Designing a nanobody against a DUF4286 domain-containing protein

The starting design is a nanobody that sits against a DUF4286 domain-containing protein from Bacteroidota, its CDR2 and CDR3 loops spanning a helical stretch and the neighbouring strands. Every structure and outcome here comes from a computer model and remains unverified by measurement.

Target: MIVFNTTFHIDETLQDEFIEYILQEFIPMSTKSGILTSARFARIYGSNKDEGLSFAMEFQVETIELLEKWNKEESNYVYNLLMDKFKEKLVGFSTVLQTIDY

Starting design: QVQLQESGGGLVQAGGSLRLSCAASGQTFSINVNGWFRQAPGKEREFVALINSFINFTYYADSVQGRFTISRDNAETTVYLQMNSLKPEDTAVYYCAANRNGFSGLPSDYEYWGQGTQVTVSS

The two are predicted to dock like this:
Amino acid sequence: MIVFNTTFHIDETLQDEFIEYILQEFIPMSTKSGILTSARFARIYGSNKDEGLSFAMEFQVETIELLEKWNKEESNYVYNLLMDKFKEKLVGFSTVLQTIDY
Amino acid sequence: QVQLQESGGGLVQAGGSLRLSCAASGQTFSINVNGWFRQAPGKEREFVALINSFINFTYYADSVQGRFTISRDNAETTVYLQMNSLKPEDTAVYYCAANRNGFSGLPSDYEYWGQGTQVTVSS
């Protein structure tokens, strides 16, 4: 099982707008083809002062090859719309995890 | 460490094209984000474009959208900035930058920088 995680950092004044966009637009667009599934969106709690808020956006994907296909075909469009809406107020980074069974 | 070296700058007339290259050397494993920034005399360094090869994502500043194209070769050791329909306002020193991961238009989020290449667009 592959987990595709993106950690987002957003200006605190944009929290409600960001959450609404992720739930109403970003997740549906990201999962439309069925390659990415099982969306989980959560706030990351920490001890940072009012520098902004962090969120985890997780998807599951069956194989690395399928994730590469989604990245080639879908990722650019989905992330461009996200960045166009929030501009420099949003930064993020992505990691790919392989679950260790046993 | 990673070293970055820009090339391809020069003098071009307005409306013309240039292609900048950024060659990376050293420990380039895990470098998945490349950016181009520019700095005109007396101004702050500004974001031009980024490519995140990990998620196949490119993003452009509004001022260059539709005119500039960032790309990375198949070996992923050289990054290009194709600059079309150049304007005098594009005159600046262009810097390539790199980071392990992420998508940010902020210079402070990039770990590695080239020395810069001059682009001059005459009217």
């Amino acid at each position: 099982m592959i987990v595709f995680n993106t950690t987002f950092h957003i200006d605190e004044t944009l929290q409600d707008e960001f959450i609404e966009y992720i739930l109403q637009e970003f997740i549906p667009m990201s999962t439309k083809s069925g390659i990415l599934t099982s969306a989980r969106f959560a706030r990351i709690y920490g001890s940072n002062k009012d520098e902004g808020l962090s969120f985890a956006m997780e998807f599951q994907v069956e194989t690395i090859e399928l994730l590469e296909k989604w990245n080639k075909e879908e990722s650019n469009y989905v992330y461009n719309l996200l960045m166009d809406k929030f501009k420099e107020k949003l930064v993020g980074f992505s990691t790919v995890l392989q679950t260790i069974d046993y | 460490q990673v070293q970055l070296q820009e090339s391809g700058g020069g003098l071009v007339q307005a409306g013309g094209s240039l292609r900048l290259s950024c060659a990376a050397s050293g420990q380039t494993f895990s470098i998945n984000v490349n950016g181009w920034f520019r700095q005109a005399p007396g101004k702050e360094r500004e974001f031009v474009a980024l490519i995140n090869s990990f998620i196949n994502f490119t993003y452009y500043a509004d001022s260059v959208q539709g005119r500039f194209t960032i790309s990375r070769d198949n070996a992923e050791t050289t990054v290009y900035l194709q600059m079309n329909s150049l304007k005098p306002e594009d005159t600046a020193v262009y810097y390539c930058a790199a980071n392990r991961n992420g998508f940010s238009g902020l210079p402070s989020d990039y770990e590695y920088w080239g020395q810069g290449t001059q682009v001059t667009v005459s009217s």

Numbering is sequential along each chain, with no antibody scheme. The binder's CDR2 reaches from the target's N71 to K87, while its CDR3 lies along target residues V91 to S94. Each step alters the template, meaning the best design so far.

Problem: Does F57G push the binder's affinity up or down?

Solution: Far down, the model predicts. The binder's F57, in CDR2, rests against the target's Y79, N80 and M83. Glycine has no side chain to cover that helical surface, and the variant finds no reliable placement.

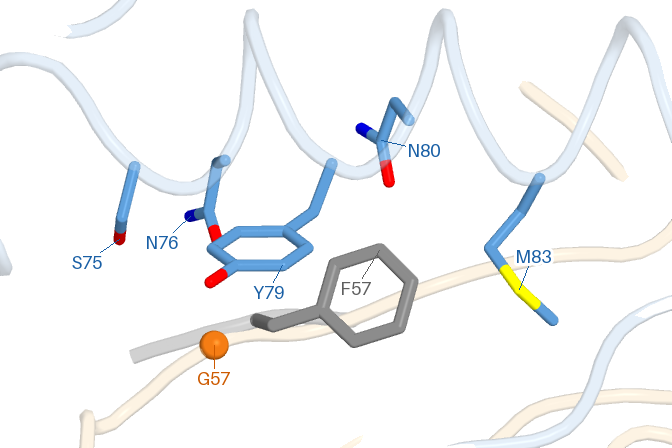
F57G beside target Y79, N80 and M83, with the old side chain gray, the new one orange and target residues blue. In every panel, a dashed line is a polar contact in that particular model; a bond that most other predictions lack is treated as absent in the text.

Problem: Is it correct that F57D outperforms the template?

Solution: Incorrect; it is predicted to underperform badly, again without a trustworthy pose. A short, charged aspartate probably makes a poor partner for the target's largely nonpolar Y79 and M83.

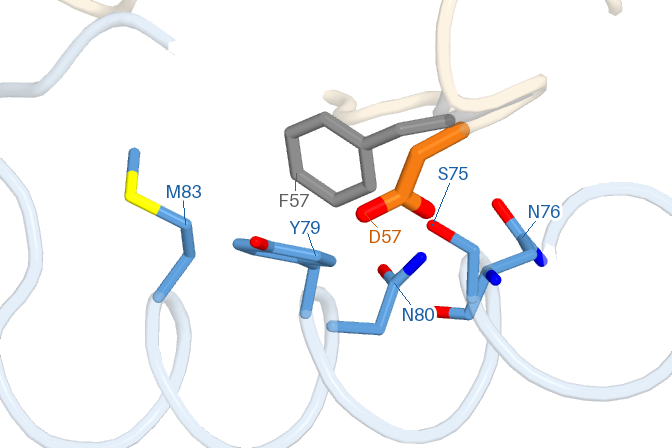
F57D, laid onto the earlier pose, near target Y79, N80 and M83.

Problem: Judge F103W: does binding drop?

Solution: No, predicted binding climbs sharply, and this becomes the template. In CDR3, tryptophan keeps phenylalanine's contacts with the target's F8, Y79 and M83 and its backbone hydrogen bond to G92. Contacts with target T6 and V91 go, as do some made by binder F57, T58 and N101. The broader ring may fill this hydrophobic site better, though the contacts alone do not explain the gain.

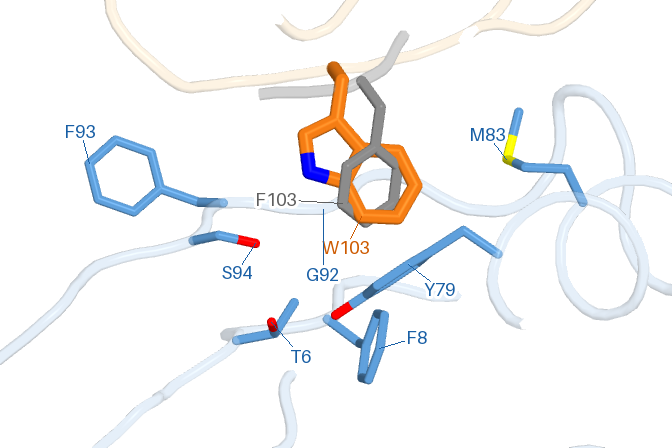
F103W among target F8, Y79, M83 and G92.

Problem: Does F57S do anything to binding?

Solution: Yes, it greatly weakens predicted binding. The template's F57 now lies against target N76, Y79 and M83, whereas serine leaves the docking uncertain. Serine is uncharged, so the common fault at this position seems to be losing the large ring.

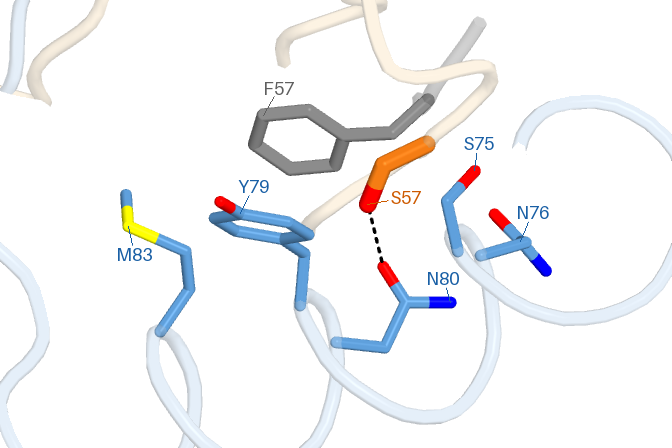
F57S near target N76, Y79 and M83.

Problem: Does F54G+I55R improve or worsen binding?

Solution: It worsens it greatly in the model, and no dependable pose emerges. In CDR2, F54 covers target S94, T95 and V96, while I55 meets F4, Y79 and S94. Removing a ring and putting a charge among aromatic residues could each hurt, but this step cannot separate them.

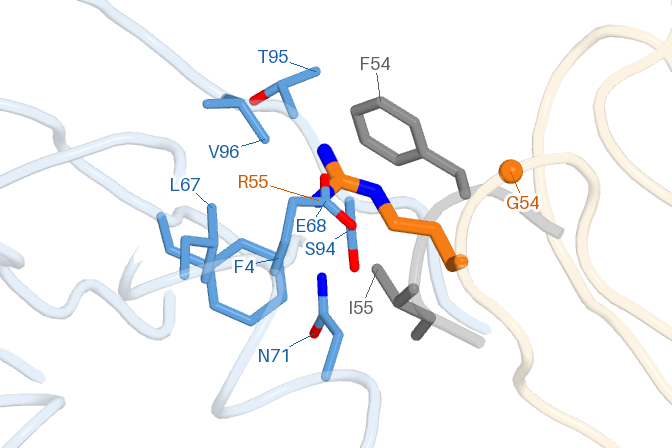
F54G+I55R near target F4, S94, T95 and V96.

Problem: How does G102E change affinity?

Solution: It probably raises it, by the model's estimate, and is carried forward. Glycine in CDR3 only grazes target G92 and F93, whereas glutamate leans on V91. No salt bridge appears, so the benefit plausibly comes from the side chain's carbon atoms.

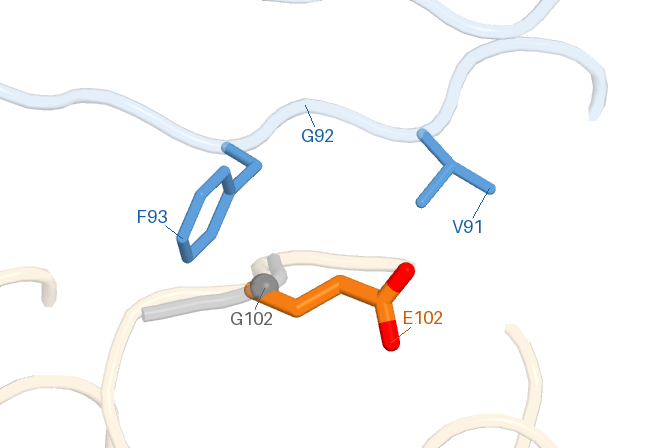
G102E beside target V91, G92 and F93.

Problem: Would you expect I55T to move affinity up or down?

Solution: Down, as computed. Threonine retains isoleucine's contact with target F4 and its backbone hydrogen bond to S75, but loses Y79, and binder N101 lets go of target F93. A smaller, more polar residue apparently fills this aromatic corner less well.

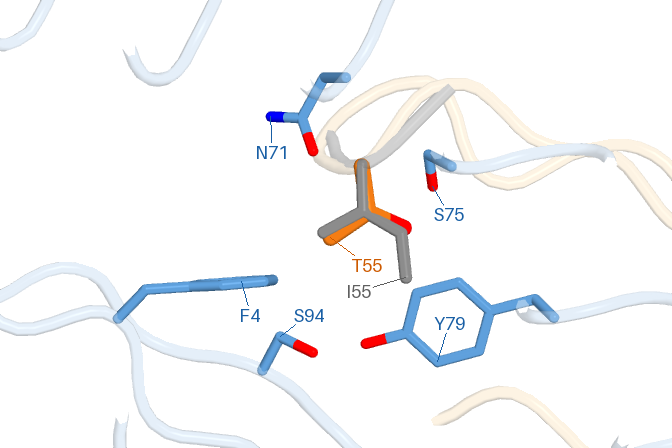
I55T near target F4, S75 and Y79.

Problem: Does N56D beat the template?

Solution: No; predicted performance is on par, so the template stands. This CDR2 position still touches target N71, but aspartate lacks asparagine's hydrogen-bond donor and loses the bond to that residue's backbone. The bond seems to contribute little.

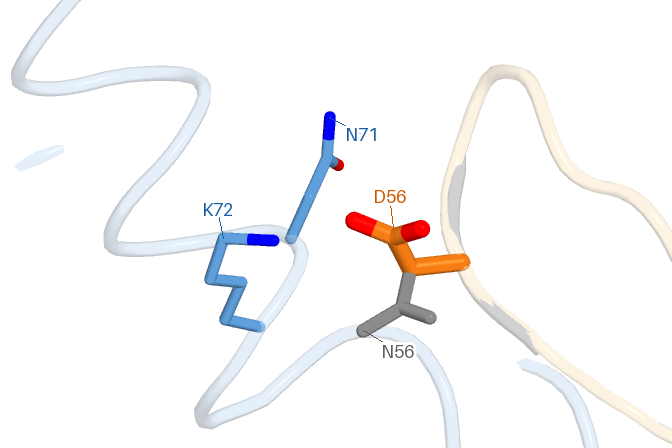
N56D beside target N71 and K72.

Problem: Consider E102L+G105V: does binding fall?

Solution: No, modelled binding rises, and both replacements join the template. Leucine keeps glutamate's contact with target V91 and adds F93, both natural partners for a hydrophobic side chain. Valine reaches target E88, where glycine made no lasting contact. Either CDR3 replacement, or both, could be responsible.

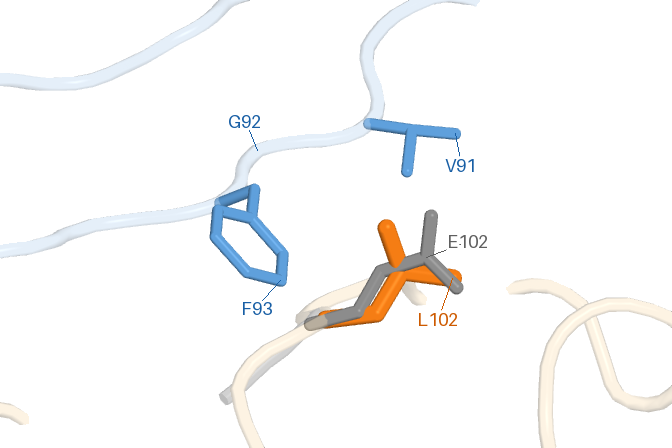
E102L beside target V91, G92 and F93.

Problem: Does S104L affect binding at all?

Solution: Yes, predicted binding is much weaker. Serine and leucine both touch target V91, so the contacts offer no explanation. Perhaps this part of CDR3 has little room, or its shape depends on serine.

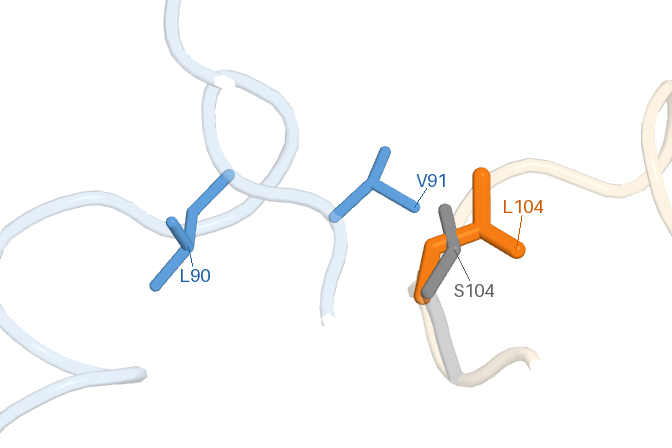
S104L near target L90 and V91.

Problem: Can you tell whether N56E helps or harms binding?

Solution: Neither; it looks neutral in the model and is not kept. Like aspartate, glutamate stays against target N71 but gives up the hydrogen bond to its backbone. It gains no salt bridge with the neighbouring K72.

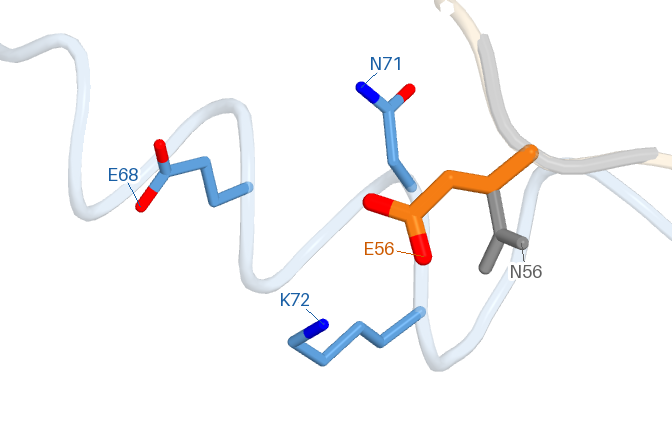
N56E near target E68, N71 and K72.

Problem: What does S104V do to affinity?

Solution: It probably lowers it a great deal, according to the model. Valine preserves the contact with target V91, and binder W103 even gains a hydrogen bond to the backbone of target G92. The contacts again leave the loss unexplained, but both leucine and valine suggest that nonpolar bulk is unwelcome here.

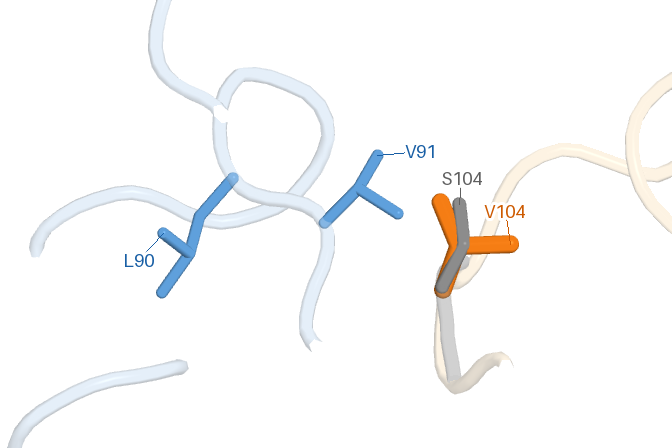
S104V near target L90 and V91.

Problem: Which way does Y59V+W103V push affinity?

Solution: Far down in the prediction, with no credible pose. Y59, in CDR2, lies over target N80, M83 and D84 and hydrogen-bonds to D84 and K87. W103 occupies the site by target F8, Y79 and M83, and by now also hydrogen-bonds to S94. Valine offers neither their reach nor their polar groups, though the blame cannot be apportioned.

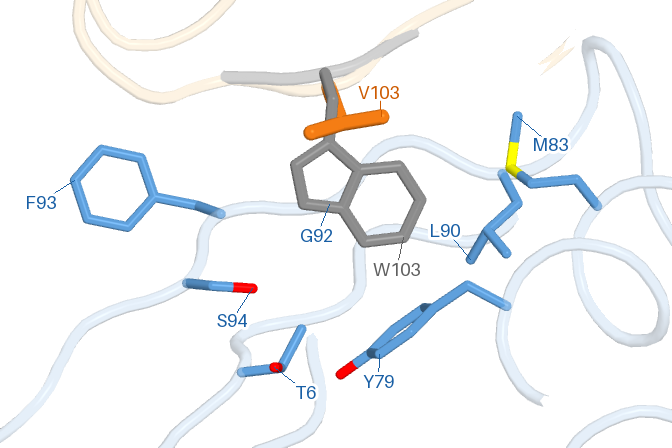
W103V, laid onto the earlier pose, near target Y79, M83, G92 and S94.

Problem: Is it fair to say that F57W outdoes the template?

Solution: No; the two are predicted to be about level, and phenylalanine stays. Tryptophan keeps target N76 and Y79, adds M83 and hydrogen-bonds to N80, while binder W103 picks up target V91. However, binder I55 loses target S94, and binder N56 and T58 lose hydrogen bonds. Gains and losses may cancel, and a large aromatic ring appears to be what counts.

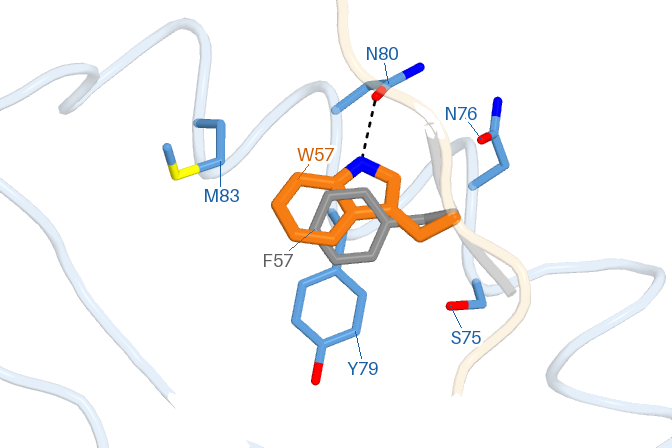
F57W against target N76, Y79, N80 and M83.

Problem: Judge Y59E: does binding decline?

Solution: Yes, predicted binding drops steeply. Glutamate touches target M83 and hydrogen-bonds to N80, but forfeits tyrosine's bonds to D84 and K87. It also brings a negative charge close to D84. Those changes likely outweigh any relief from binder D62 no longer sitting near that same aspartate.

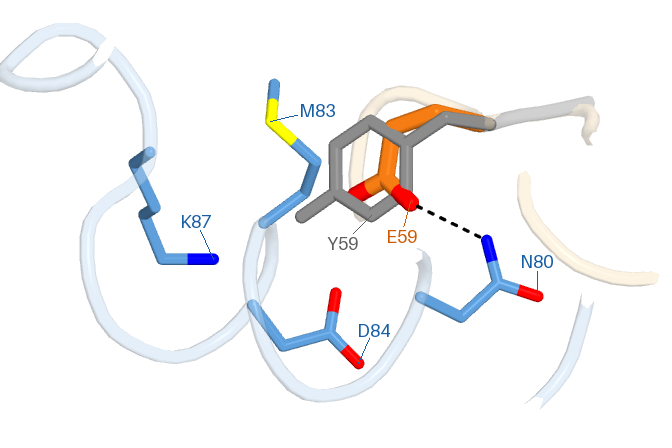
Y59E near target N80, M83, D84 and K87.

Problem: Does N101R make any difference to binding?

Solution: Not really; it is computed to be neutral and is left out. Asparagine in CDR3 rests on target F93, while arginine merely brushes G92 through T95. The original contact therefore seems dispensable.

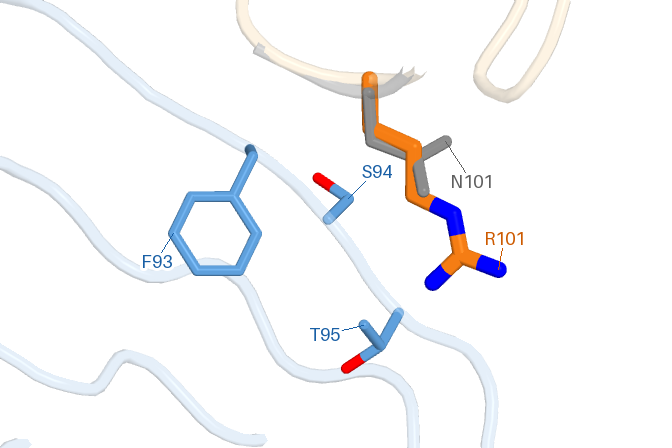
N101R near target F93, S94 and T95.

The best design carries F103W, G102L (by way of glutamate) and G105V. It is predicted to bind far better than the start, with a confidently modelled interface.

Final design: QVQLQESGGGLVQAGGSLRLSCAASGQTFSINVNGWFRQAPGKEREFVALINSFINFTYYADSVQGRFTISRDNAETTVYLQMNSLKPEDTAVYYCAANRNLWSVLPSDYEYWGQGTQVTVSS

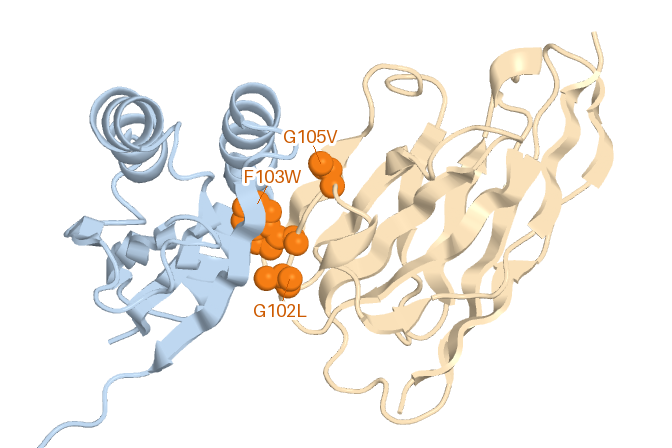
The final complex, with the target pale blue, the binder pale orange and the changed side chains as orange spheres.

For this target, the predictions favor large aromatic binder residues around its Y79 and M83: tryptophan at 103, with a backbone hydrogen bond to target G92, and phenylalanine or tryptophan at 57. They favor tyrosine at 59, bonding to target D84 and K87, and isoleucine over threonine at 55, beside target F4 and Y79. Leucine at 102, against target V91 and F93, and valine at 105 are favored as a pair. Binder F54 covers target S94 to V96, though its contribution is not tested alone.

Binder positions 56 and 101 appear tolerant of the replacements tried. The predictions argue against small or acidic residues at 57, a negative charge at 59 next to target D84, and nonpolar bulk in place of serine at 104.